# Reading a minibinder interface on an IclR-type HTH domain, one replacement at a time

The target is an HTH iclR-type domain-containing protein from Betaproteobacteria, and the chain used here may be only one domain of it. Domains of this family are best known as the DNA-binding part of bacterial transcription regulators.

Target sequence: MASRYDNAAQQRILRAVVVLAGNEFMGIAPGELAKALGESPSTATRDLHNMKEAGFAEQIQETGRWRLGPKVVQISYAFSTELARAESRLAEVKNRYTREP

The binder is an 80-residue helical minibinder.

Starting binder sequence: SEESLRELLRLAFEAVETGNYEEFFNLFKEIVKKGTPEDRGVAILIARIYIENDEEFREKFKESMGEDVAEVLFKFVREL

Predicted starting complex, target first:
């Protein structure tokens, strides 16, 4: 998909996720997200609820502010596990080509 | 140090947005190895979207990180 690299909607969602990561303790209000993204408050609110349905955002009940959802952490742990396995395979290949026993 | 790693995530996204893929790869490695689960997860998501949708990014990612790491990213396509 050579033309996918200029997908403005996809870029906006990625930018939203980055903004949420920067506000993990206090969270961010929908209006603050809207300003960061250059979009209307209603669009930012809709984006947040769509992201919530996918697990990428969650609303803090006590304040109504938003932070990263649980899916992001799930991805992180799963990737770290697979990365460690890939590094083990690389180390085994290096041992075959070095003086190590 | 979490504040420092959070800044790296912002810089990594700016790098990939502007096509500076080499800078993104260097920052990505740092974030994945030392970041919080949240920052790491966001960096992985960014890389996943670009590797699927940007052929130049995909080829350069394989050159920089290796096919094994690229394959790990492709596995999460179906889970996202």
């Amino acid at each position: 998909m050579a033309s996918r690299y200029d997908n403005a909607a996809q870029q906006r969602i990625l930018r939203a996720v980055v903004v949420l990561a920067g506000n993990e303790f206090m969270g961010i209000a929908p209006g603050e997200l809207a300003k960061a993204l250059g979009e209307s408050p209603s669009t930012a609110t809709r984006d947040l609820h769509n992201m919530k349905e996918a697990g990428f955002a969650e609303q803090i009940q006590e304040t109504g502010r938003w932070r990263l959802g649980p899916k992001v952490v799930q991805i992180s742990y799963a990737f770290s596990t697979e990365l460690a396995r890939a590094e083990s395979r690389l180390a085994e290949v290096k041992n075959r080509y070095t003086r190590e026993p | 140090s979490e504040e420092s790693l959070r800044e790296l995530l912002r810089l990594a996204f700016e790098a990939v947005e502007t096509g500076n893929y080499e800078e993104f790869f260097n920052l990505f490695k740092e974030i994945v190895k030392k970041g919080t689960p949240e920052d790491r997860g966001v960096a992985i998501l960014i890389a996943r979207i670009y590797i699927e949708n940007d052929e130049e990014f995909r080829e350069k990612f394989k050159e920089s990180m290796g096919e094994d790491v690229a394959e790990v990213l492709f596995k999460f396509v179906r889970e996202l």

The structures here are all predicted, and the binding outcomes are judged from those predictions, not from an experiment. Whether any of these designs really binds is unknown.

In the starting model, the binder lies against two helical stretches of the target. One runs from Q10 to G22, and the other includes V73, I75, S76, Y77, A78 and F79, continuing to E82 and L83. Target residues F56 and L68 add greasy surface, while Y5 sits at one edge and E24 at another.

The binder covers this with three main elements. Helix 1 places F13 on target residues L14, R15 and V18, with E17 in a salt bridge to R15. Helix 3 runs through the middle, using P37, V42, I44, L45, I49, Y50 and N53. Helix 5 brings V69, V72, L73 and F76 to the area around target F79. Helix 2 contributes F28 and V32, also at F79.

Each mutant below is compared with the parent sequence, meaning the best design so far. Try guessing each outcome from the heading before reading on.

## N53F

Tried N53F; binding to the target holds about steady, per model. The parent sequence stays as it was.

N53 sits on helix 3 of the binder, where its side chain hydrogen-bonds with target Q10. Phenylalanine can't make that bond, but it still rests against Q10. Elsewhere, binder residues E2 and L5 pick up contact with target V18, while F13 loses its hold on L14 and R15. A plausible reading is that the ring's added contact surface roughly pays for the lost polar bond.

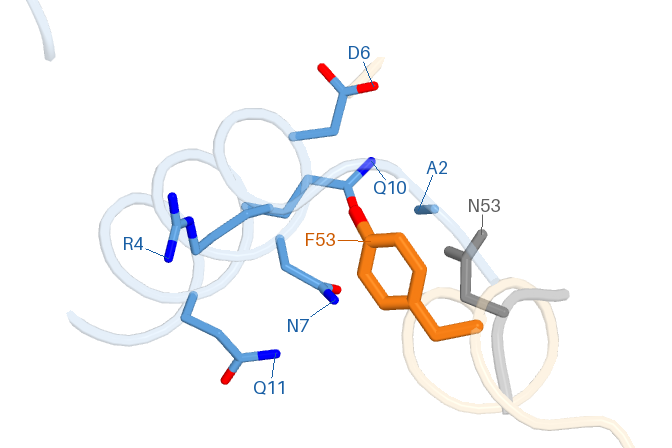
Close-up of N53F, with the old side chain in gray, the new one in orange and the target's residues, including Q10 and Q11, in blue. Here and below, any dashes link polar atoms that lie close in one sampled model; the text counts only contacts that most of the models share.

## L73Q

If I had to sum up L73Q in a word, it'd be worse, and by a large margin in the prediction. The parent sequence is kept.

L73 is on helix 5, where it presses against target F79, a big aromatic residue that several binder side chains share. With glutamine there, the model no longer settles on a dependable way of docking, so there are no new contacts worth interpreting. The likely problem is polarity: glutamine is similar in size to leucine, but its amide is a poor partner for a greasy ring.

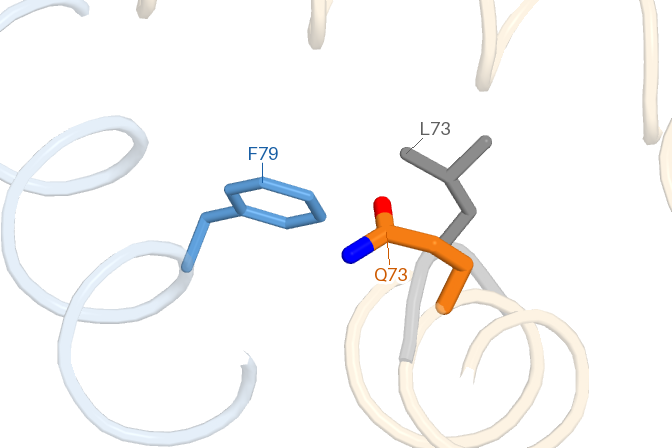
Close-up of L73Q, showing the replaced side chain near target F79.

## L80N

L80N in the binder, when compared with the running best, produces roughly equivalent predicted binding. It isn't carried forward.

L80 is the last residue of the chain, in a loop, and it touches target residues K71 and I75. Asparagine is shorter and polar, and it makes no lasting contact with the target at all. So a hydrophobic contact disappears and the prediction hardly notices. My inference is that this end of the binder contributes little, perhaps because it lies at the rim.

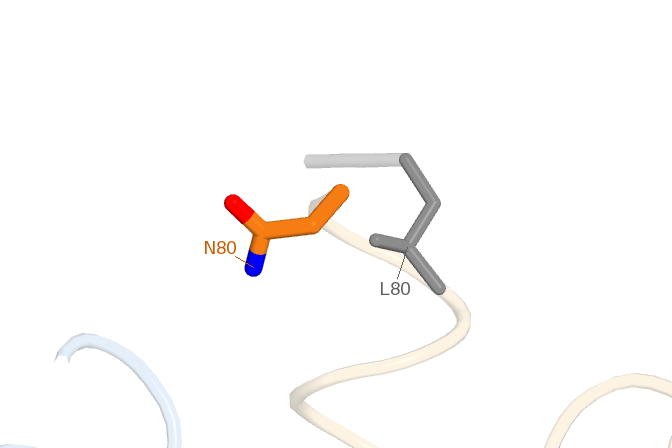
Close-up of L80N, with the old binder laid onto the new pose and no target residue close enough to be drawn.

## V42W

A change is made to the binder: V42W. The predicted outcome for binding is a steep decline, and the parent sequence stands.

V42 is on helix 3, in the middle of the interface, packed against target residues V17, V18 and L68. All three are hydrophobic, so a large hydrophobic side chain might look attractive. Instead, the mutant loses any trustworthy docked arrangement. Size is the probable culprit: tryptophan is far larger than valine, and this spot already has target side chains close on several sides.

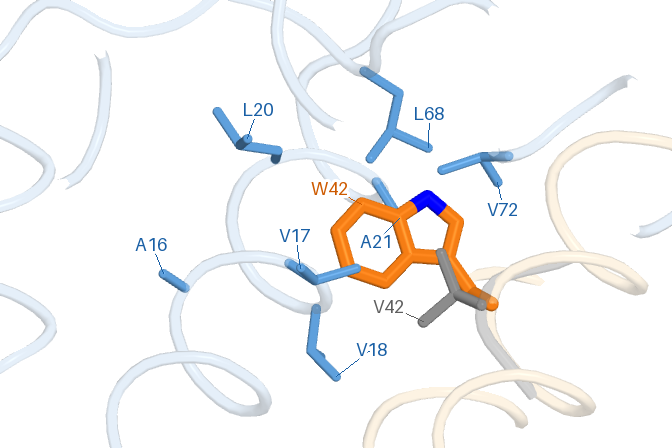
Close-up of V42W, with the mutant laid onto the earlier design's pose near target residues V17, V18, A21 and L68.

## V42M

Here's the takeaway for V42M: binding deteriorates badly in the prediction. The parent sequence is unchanged.

This is the same helix 3 position with a slimmer, more flexible side chain. Unlike the tryptophan mutant, this one has a readable interface. M42 touches target residues V17, A21 and L68, so it swaps V18 for A21. Binder R6, over on helix 1, also lets go of target G22. Contact is plentiful, yet the outcome is poor. Methionine is still longer than valine, so crowding remains a reasonable inference.

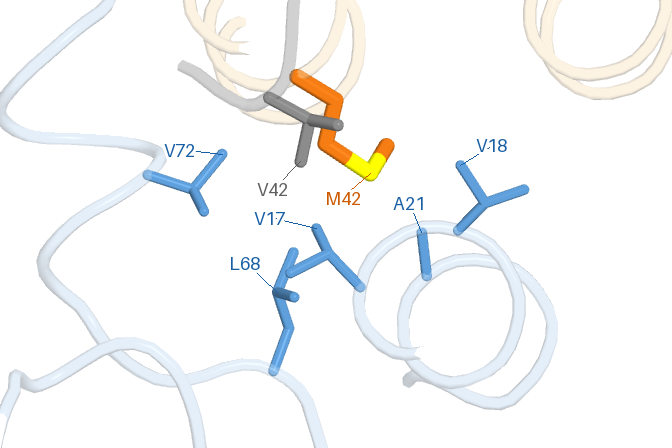
Close-up of V42M, showing the old and new side chains among target residues V17, V18, A21 and L68.

## L73W

With L73W, binding weakens, according to the model, though less drastically than with glutamine at the same position. The parent sequence stays.

On helix 5, W73 still packs against target F79, just as leucine does. Around it, binder F76 gains contact with target E82, while binder V72 loses its contact with F79. So the key contact survives and the neighborhood shifts. Tryptophan's bulk probably disturbs how the helix shares F79. Taken with L73Q, this suggests the position needs to be hydrophobic but not oversized.

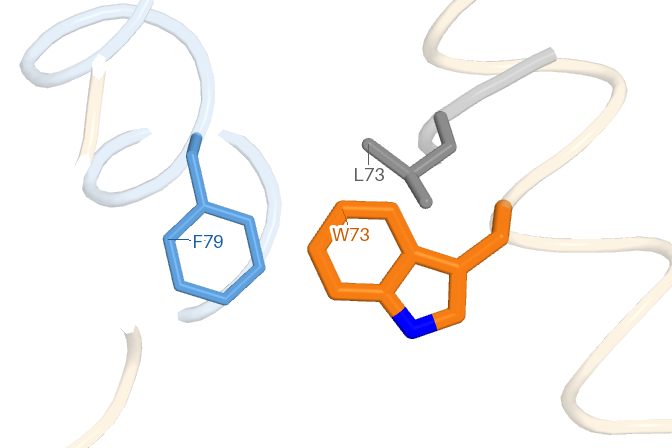
Close-up of L73W, with the leucine and tryptophan side chains shown against target F79.

## F13Y

Tried F13Y; binding to the target is more or less unchanged, per model. The parent sequence carries on as before.

F13 is on helix 1 and packs against target residues L14, R15 and V18. Tyrosine keeps all of those contacts and adds a hydrogen bond to target Q11. An extra bond sounds like a free gain, but the prediction doesn't reward it. One general reason is that a hydroxyl group gives up its bonds with water to make a new one, so the net benefit can be close to nothing.

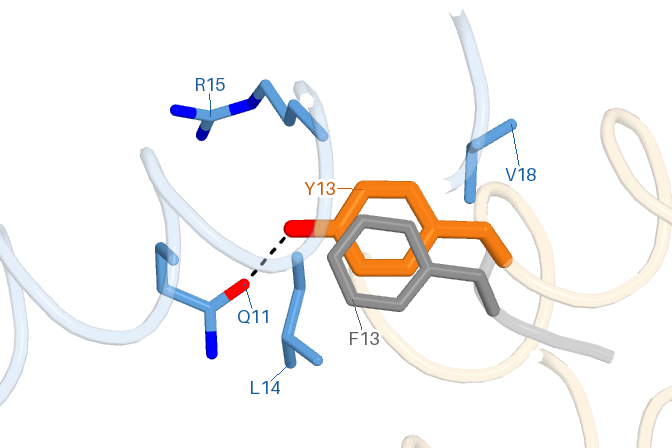
Close-up of F13Y, showing both aromatic side chains near target residues Q11, L14, R15 and V18.

## D54E

If I had to sum up D54E in a word, it'd be neutral, at least as computed. The parent sequence is retained.

D54 sits in the loop just after helix 3 and rests against target Y5. Glutamate keeps the negative charge but is one carbon longer, and it has no steady contact with the target. Nearby, binder Y50 gains contact with target Q11. Losing the touch on Y5 seems to cost little, which fits a residue at the edge of the interface whose charge hasn't changed.

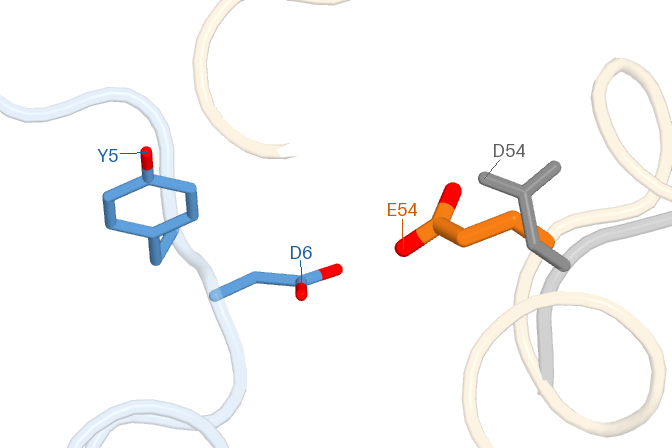
Close-up of D54E, with target residues Y5 and D6 drawn nearby.

## V32H

V32H in the binder, when compared with the running best, produces tighter predicted binding. This mutant becomes the new parent sequence.

V32 is on helix 2 and packs against target F79. Histidine only grazes that ring, so the local contact gets weaker, not stronger. Other things move: binder L45 leaves target residues L14 and V17 and takes up I75, binder V72 gains L83, and binder Y50 lets go of L14. These shifts don't clearly explain the gain. A tentative inference is that a polar side chain suits a position only partly covered by the target.

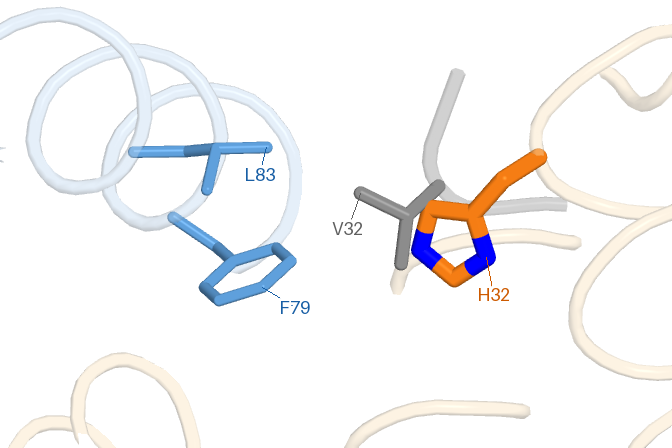
Close-up of V32H, showing the old and new side chains near target residues F79 and L83.

## V42A

A change is made to the binder: V42A. The predicted outcome for binding is an improvement, and the parent sequence now carries both V32H and V42A.

At this central helix 3 position, valine packs on target residues V17, V18 and L68. Alanine has only a methyl group to offer and makes just slight contact with target V17 and V72. On paper, that's a loss of greasy surface. But tryptophan and methionine, both larger than valine, fared far worse here, while the smaller residue does better. The simplest inference is that space is tight and a small side chain relieves it.

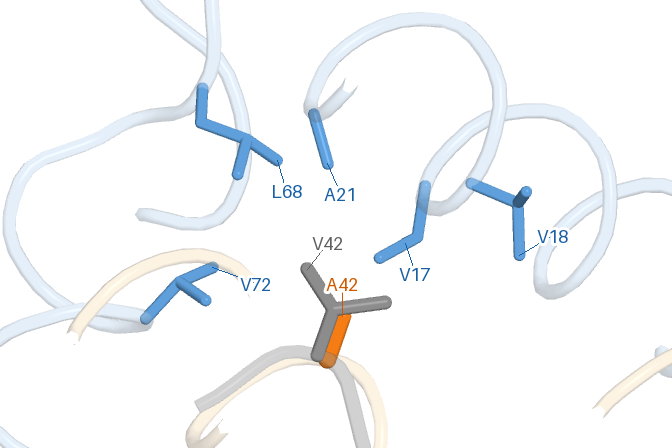
Close-up of V42A, with target residues V17, V18, A21, L68 and V72 around the replaced side chain.

## P37R

Here's the takeaway for P37R: binding deteriorates severely in the model. The parent sequence holds its place.

P37 is near the start of helix 3. Its backbone hydrogen-bonds with target S76, and its compact ring packs on target Y77. With arginine, no convincing docked arrangement comes back. A backbone bond doesn't formally depend on the side chain, but it does depend on the backbone staying put. Arginine is long, flexible and charged, so it probably can't replace proline's snug, nonpolar contact here.

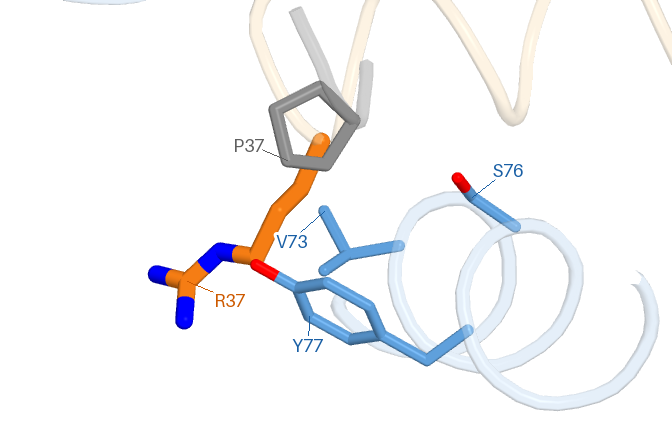
Close-up of P37R, with the mutant laid onto the earlier design's pose near target residues V73, S76 and Y77.

## N53L

With N53L, binding weakens dramatically, as predicted. The parent sequence doesn't change.

In the current parent, N53 on helix 3 packs on target Y5 rather than bonding with Q10. Leucine leaves the model without a reliable pose. It's tempting to blame the loss of a polar side chain, but N53F, also nonpolar, was about neutral. That test used the starting sequence, so the two aren't strictly comparable. The contacts don't settle why leucine does so much worse.

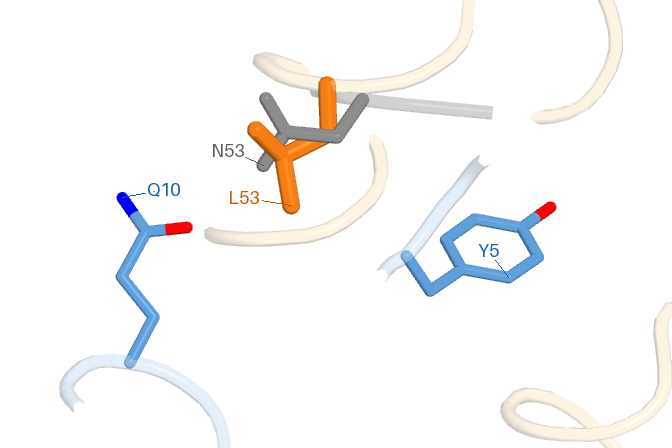
Close-up of N53L, with target residues Y5 and Q10 drawn.

## L9F

Tried L9F; binding to the target drops heavily, per model. The parent sequence remains in place.

L9 is on helix 1, one turn before F13, and it packs against target V18. Phenylalanine is also hydrophobic, so the chemistry is similar, yet the mutant has no pose that can be trusted. What differs is shape: a flat, rigid ring is bulkier than leucine's branched chain. The likely inference is that it doesn't fit the room available beside V18.

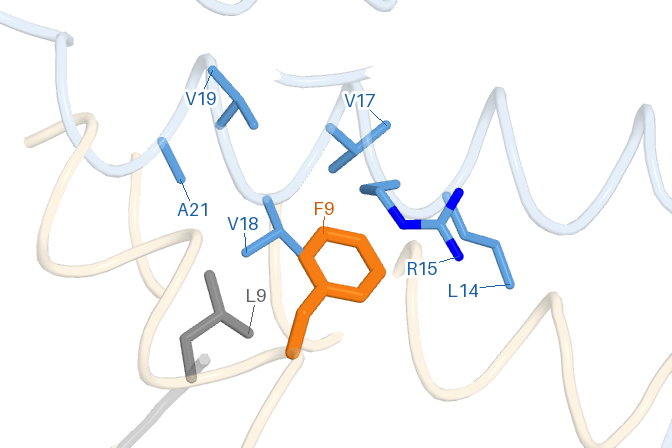
Close-up of L9F, with the mutant laid onto the earlier design's pose near target residues L14, V18 and A21.

## D54Y

If I had to sum up D54Y in a word, it'd be worse, with a large predicted loss. The parent sequence is left alone.

In this parent, D54 in the loop after helix 3 only brushes target S3, so there's little contact to lose. Even so, tyrosine costs the model its confident placement of the binder. Glutamate was tolerated here in the starting sequence, and it shares aspartate's negative charge. Tyrosine is both uncharged and much larger. Either difference could be responsible, and the contacts can't separate them.

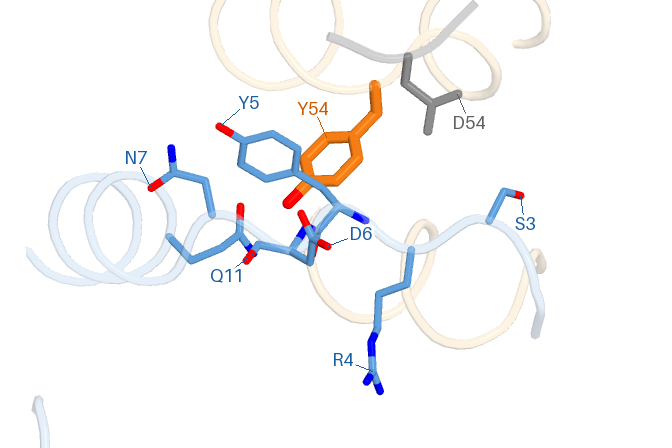
Close-up of D54Y, with the mutant laid onto the earlier design's pose near target residues S3, R4 and Y5.

## A42H

A42H in the binder, when compared with the running best, produces far looser binding, by prediction. It is dropped, and the parent sequence keeps its alanine.

This returns to the central helix 3 position, where A42 lightly touches target residues V17 and V72. Histidine leaves no dependable docked model. It's bigger than alanine and also polar, in a place lined by hydrophobic target residues. Size alone is enough to fit the pattern, since every larger side chain tried at position 42 has done worse than the one it replaced. Polarity may add to the problem.

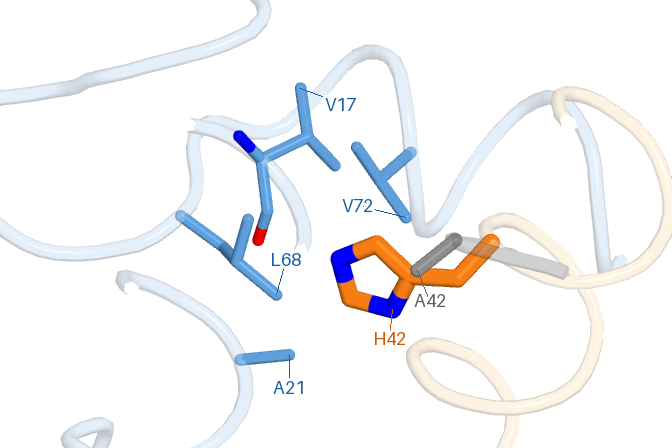
Close-up of A42H, showing target residues V17, A21, L68 and V72 around the new side chain.

## E17A

A change is made to the binder: E17A. The predicted outcome for binding is essentially no change, so the parent sequence stays.

E17 is on helix 1 and forms a salt bridge with target R15. Alanine can't do that, and makes only faint contact with target residues R4 and Q11. Binder F76, far along on helix 5, gains contact with target E82. Losing a salt bridge with so little effect may seem odd, but charged groups exposed to water often gain little by pairing. That's a plausible reading here, not a proven one.

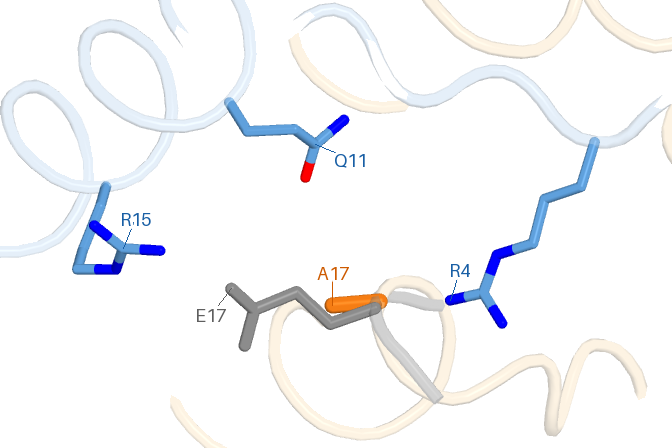
Close-up of E17A, with target residues R4, Q11 and R15 drawn.

## F13M

Here's the takeaway for F13M: binding deteriorates sharply, per the prediction. The parent sequence is kept as is.

F13 on helix 1 still packs against target residues L14, R15 and V18 in this parent. Methionine is hydrophobic and reasonably large, but the model can't place the mutant with any confidence. Tyrosine, tested earlier in the starting sequence, kept all three contacts and was about neutral. The shared feature of the two tolerated residues is an aromatic ring, so the ring is probably what this spot relies on.

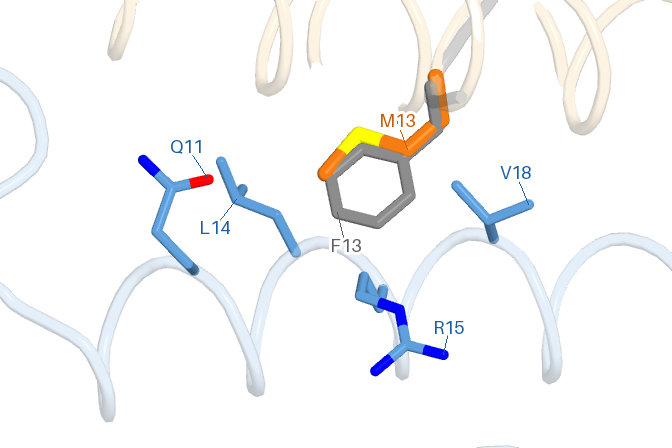
Close-up of F13M, showing the old and new side chains near target residues Q11, L14, R15 and V18.

## Y50K

With Y50K, binding weakens plainly in the model's view. The parent sequence is retained.

Y50 sits toward the end of helix 3, packing on target Y5 and hydrogen-bonding with target Q11. Lysine keeps neither, and has no steady contact with the target. Binder N53 also loses its contact with Y5, so this corner loosens as a whole. The inference is straightforward: lysine has no aromatic ring to lay against Y5, and its flexible charged chain finds no replacement partner.

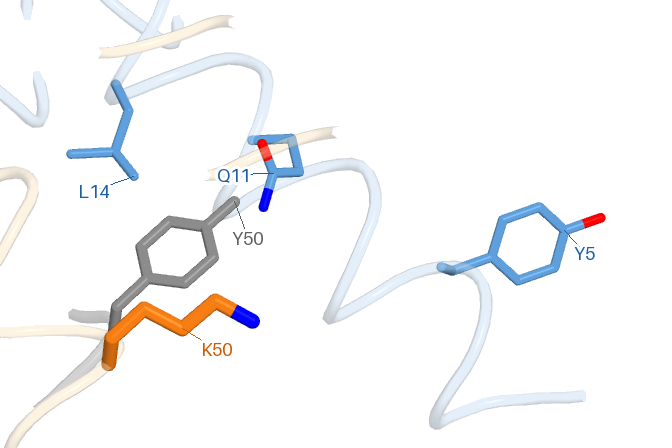
Close-up of Y50K, with target residues Y5, Q11 and L14 drawn.

## I49A

Tried I49A; binding to the target rises, per model. The mutant is taken forward as the new parent sequence.

I49 is on helix 3, next to Y50, and packs on target residues Y5, Q10 and L14. Alanine stays near all three but touches them only lightly. Binder F76 gains contact with target E82, though that same gain appeared in L73W, which was worse, and E17A, which was neutral, so it doesn't explain much. Perhaps the smaller side chain eases a tight fit, as at position 42, but the contacts don't show it directly.

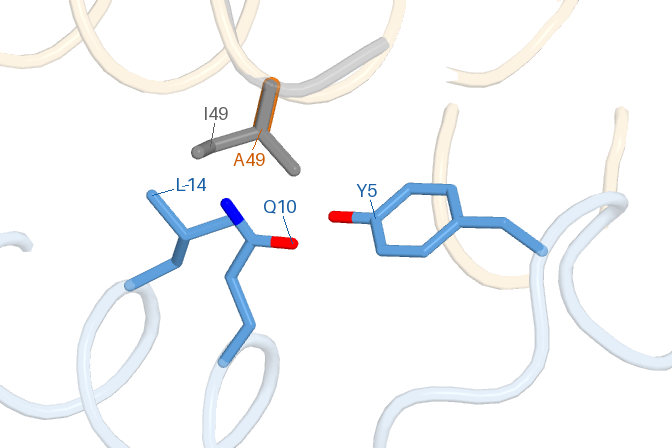
Close-up of I49A, with target residues Y5, Q10 and L14 around the replaced side chain.

## The best design: V32H + V42A + I49A

The overall best design combines these three replacements, and it is predicted to bind far better than the starting sequence.

Final binder sequence: SEESLRELLRLAFEAVETGNYEEFFNLFKEIHKKGTPEDRGAAILIARAYIENDEEFREKFKESMGEDVAEVLFKFVREL

Its modelled interface is confident. On helix 1, L9 and F13 cover target V18, with F13 also on L14 and R15. On helix 3, P37 holds S76 through its backbone and packs on Y77, I44 and L45 cover I75 with its neighbors, and Y50 packs on Y5 and hydrogen-bonds with Q11. On helix 5, L73 and F76 hold F79. E56 also forms a salt bridge with target R4.

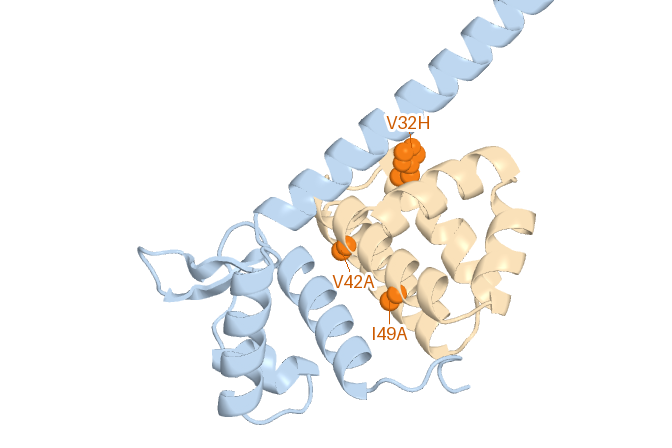
The whole final complex, with the target in pale blue, the binder in pale orange and the side chains that differ from the start shown as orange spheres.

## What this target wants from a binder

The predictions favor a greasy core with carefully limited bulk. Around target F79, binder position 73 wants leucine: glutamine is too polar, and tryptophan keeps the contact but still loses ground. Beside target L14, R15 and V18, position 13 wants an aromatic ring, with phenylalanine and tyrosine about equal. Position 9 favors leucine over phenylalanine.

The middle of helix 3 favors small side chains. At position 42, alanine beats valine, while methionine, tryptophan and histidine all fail badly. Alanine also helps at position 49, though that rests on a single replacement. More contact isn't automatically better: all three improvements touch the target more lightly than what they replaced.

At the ends of helix 3, the predictions favor keeping proline at 37 and tyrosine at 50, where it meets target Y5 and Q11. Histidine at position 32 helps, for reasons the contacts leave open.

Some positions are more forgiving. Removing the salt bridge at 17 or the leucine at 80 changes little. Positions 53 and 54 tolerate some replacements but not others: phenylalanine at 53 and glutamate at 54 are roughly neutral, while leucine at 53 and tyrosine at 54 do great harm. Those pairs were tested in different parent sequences, so treat them as cautions, not rules.

What to avoid, then, is bulk in the center of helix 3, polarity against F79, and the assumption that an added hydrogen bond or a larger side chain must pay off.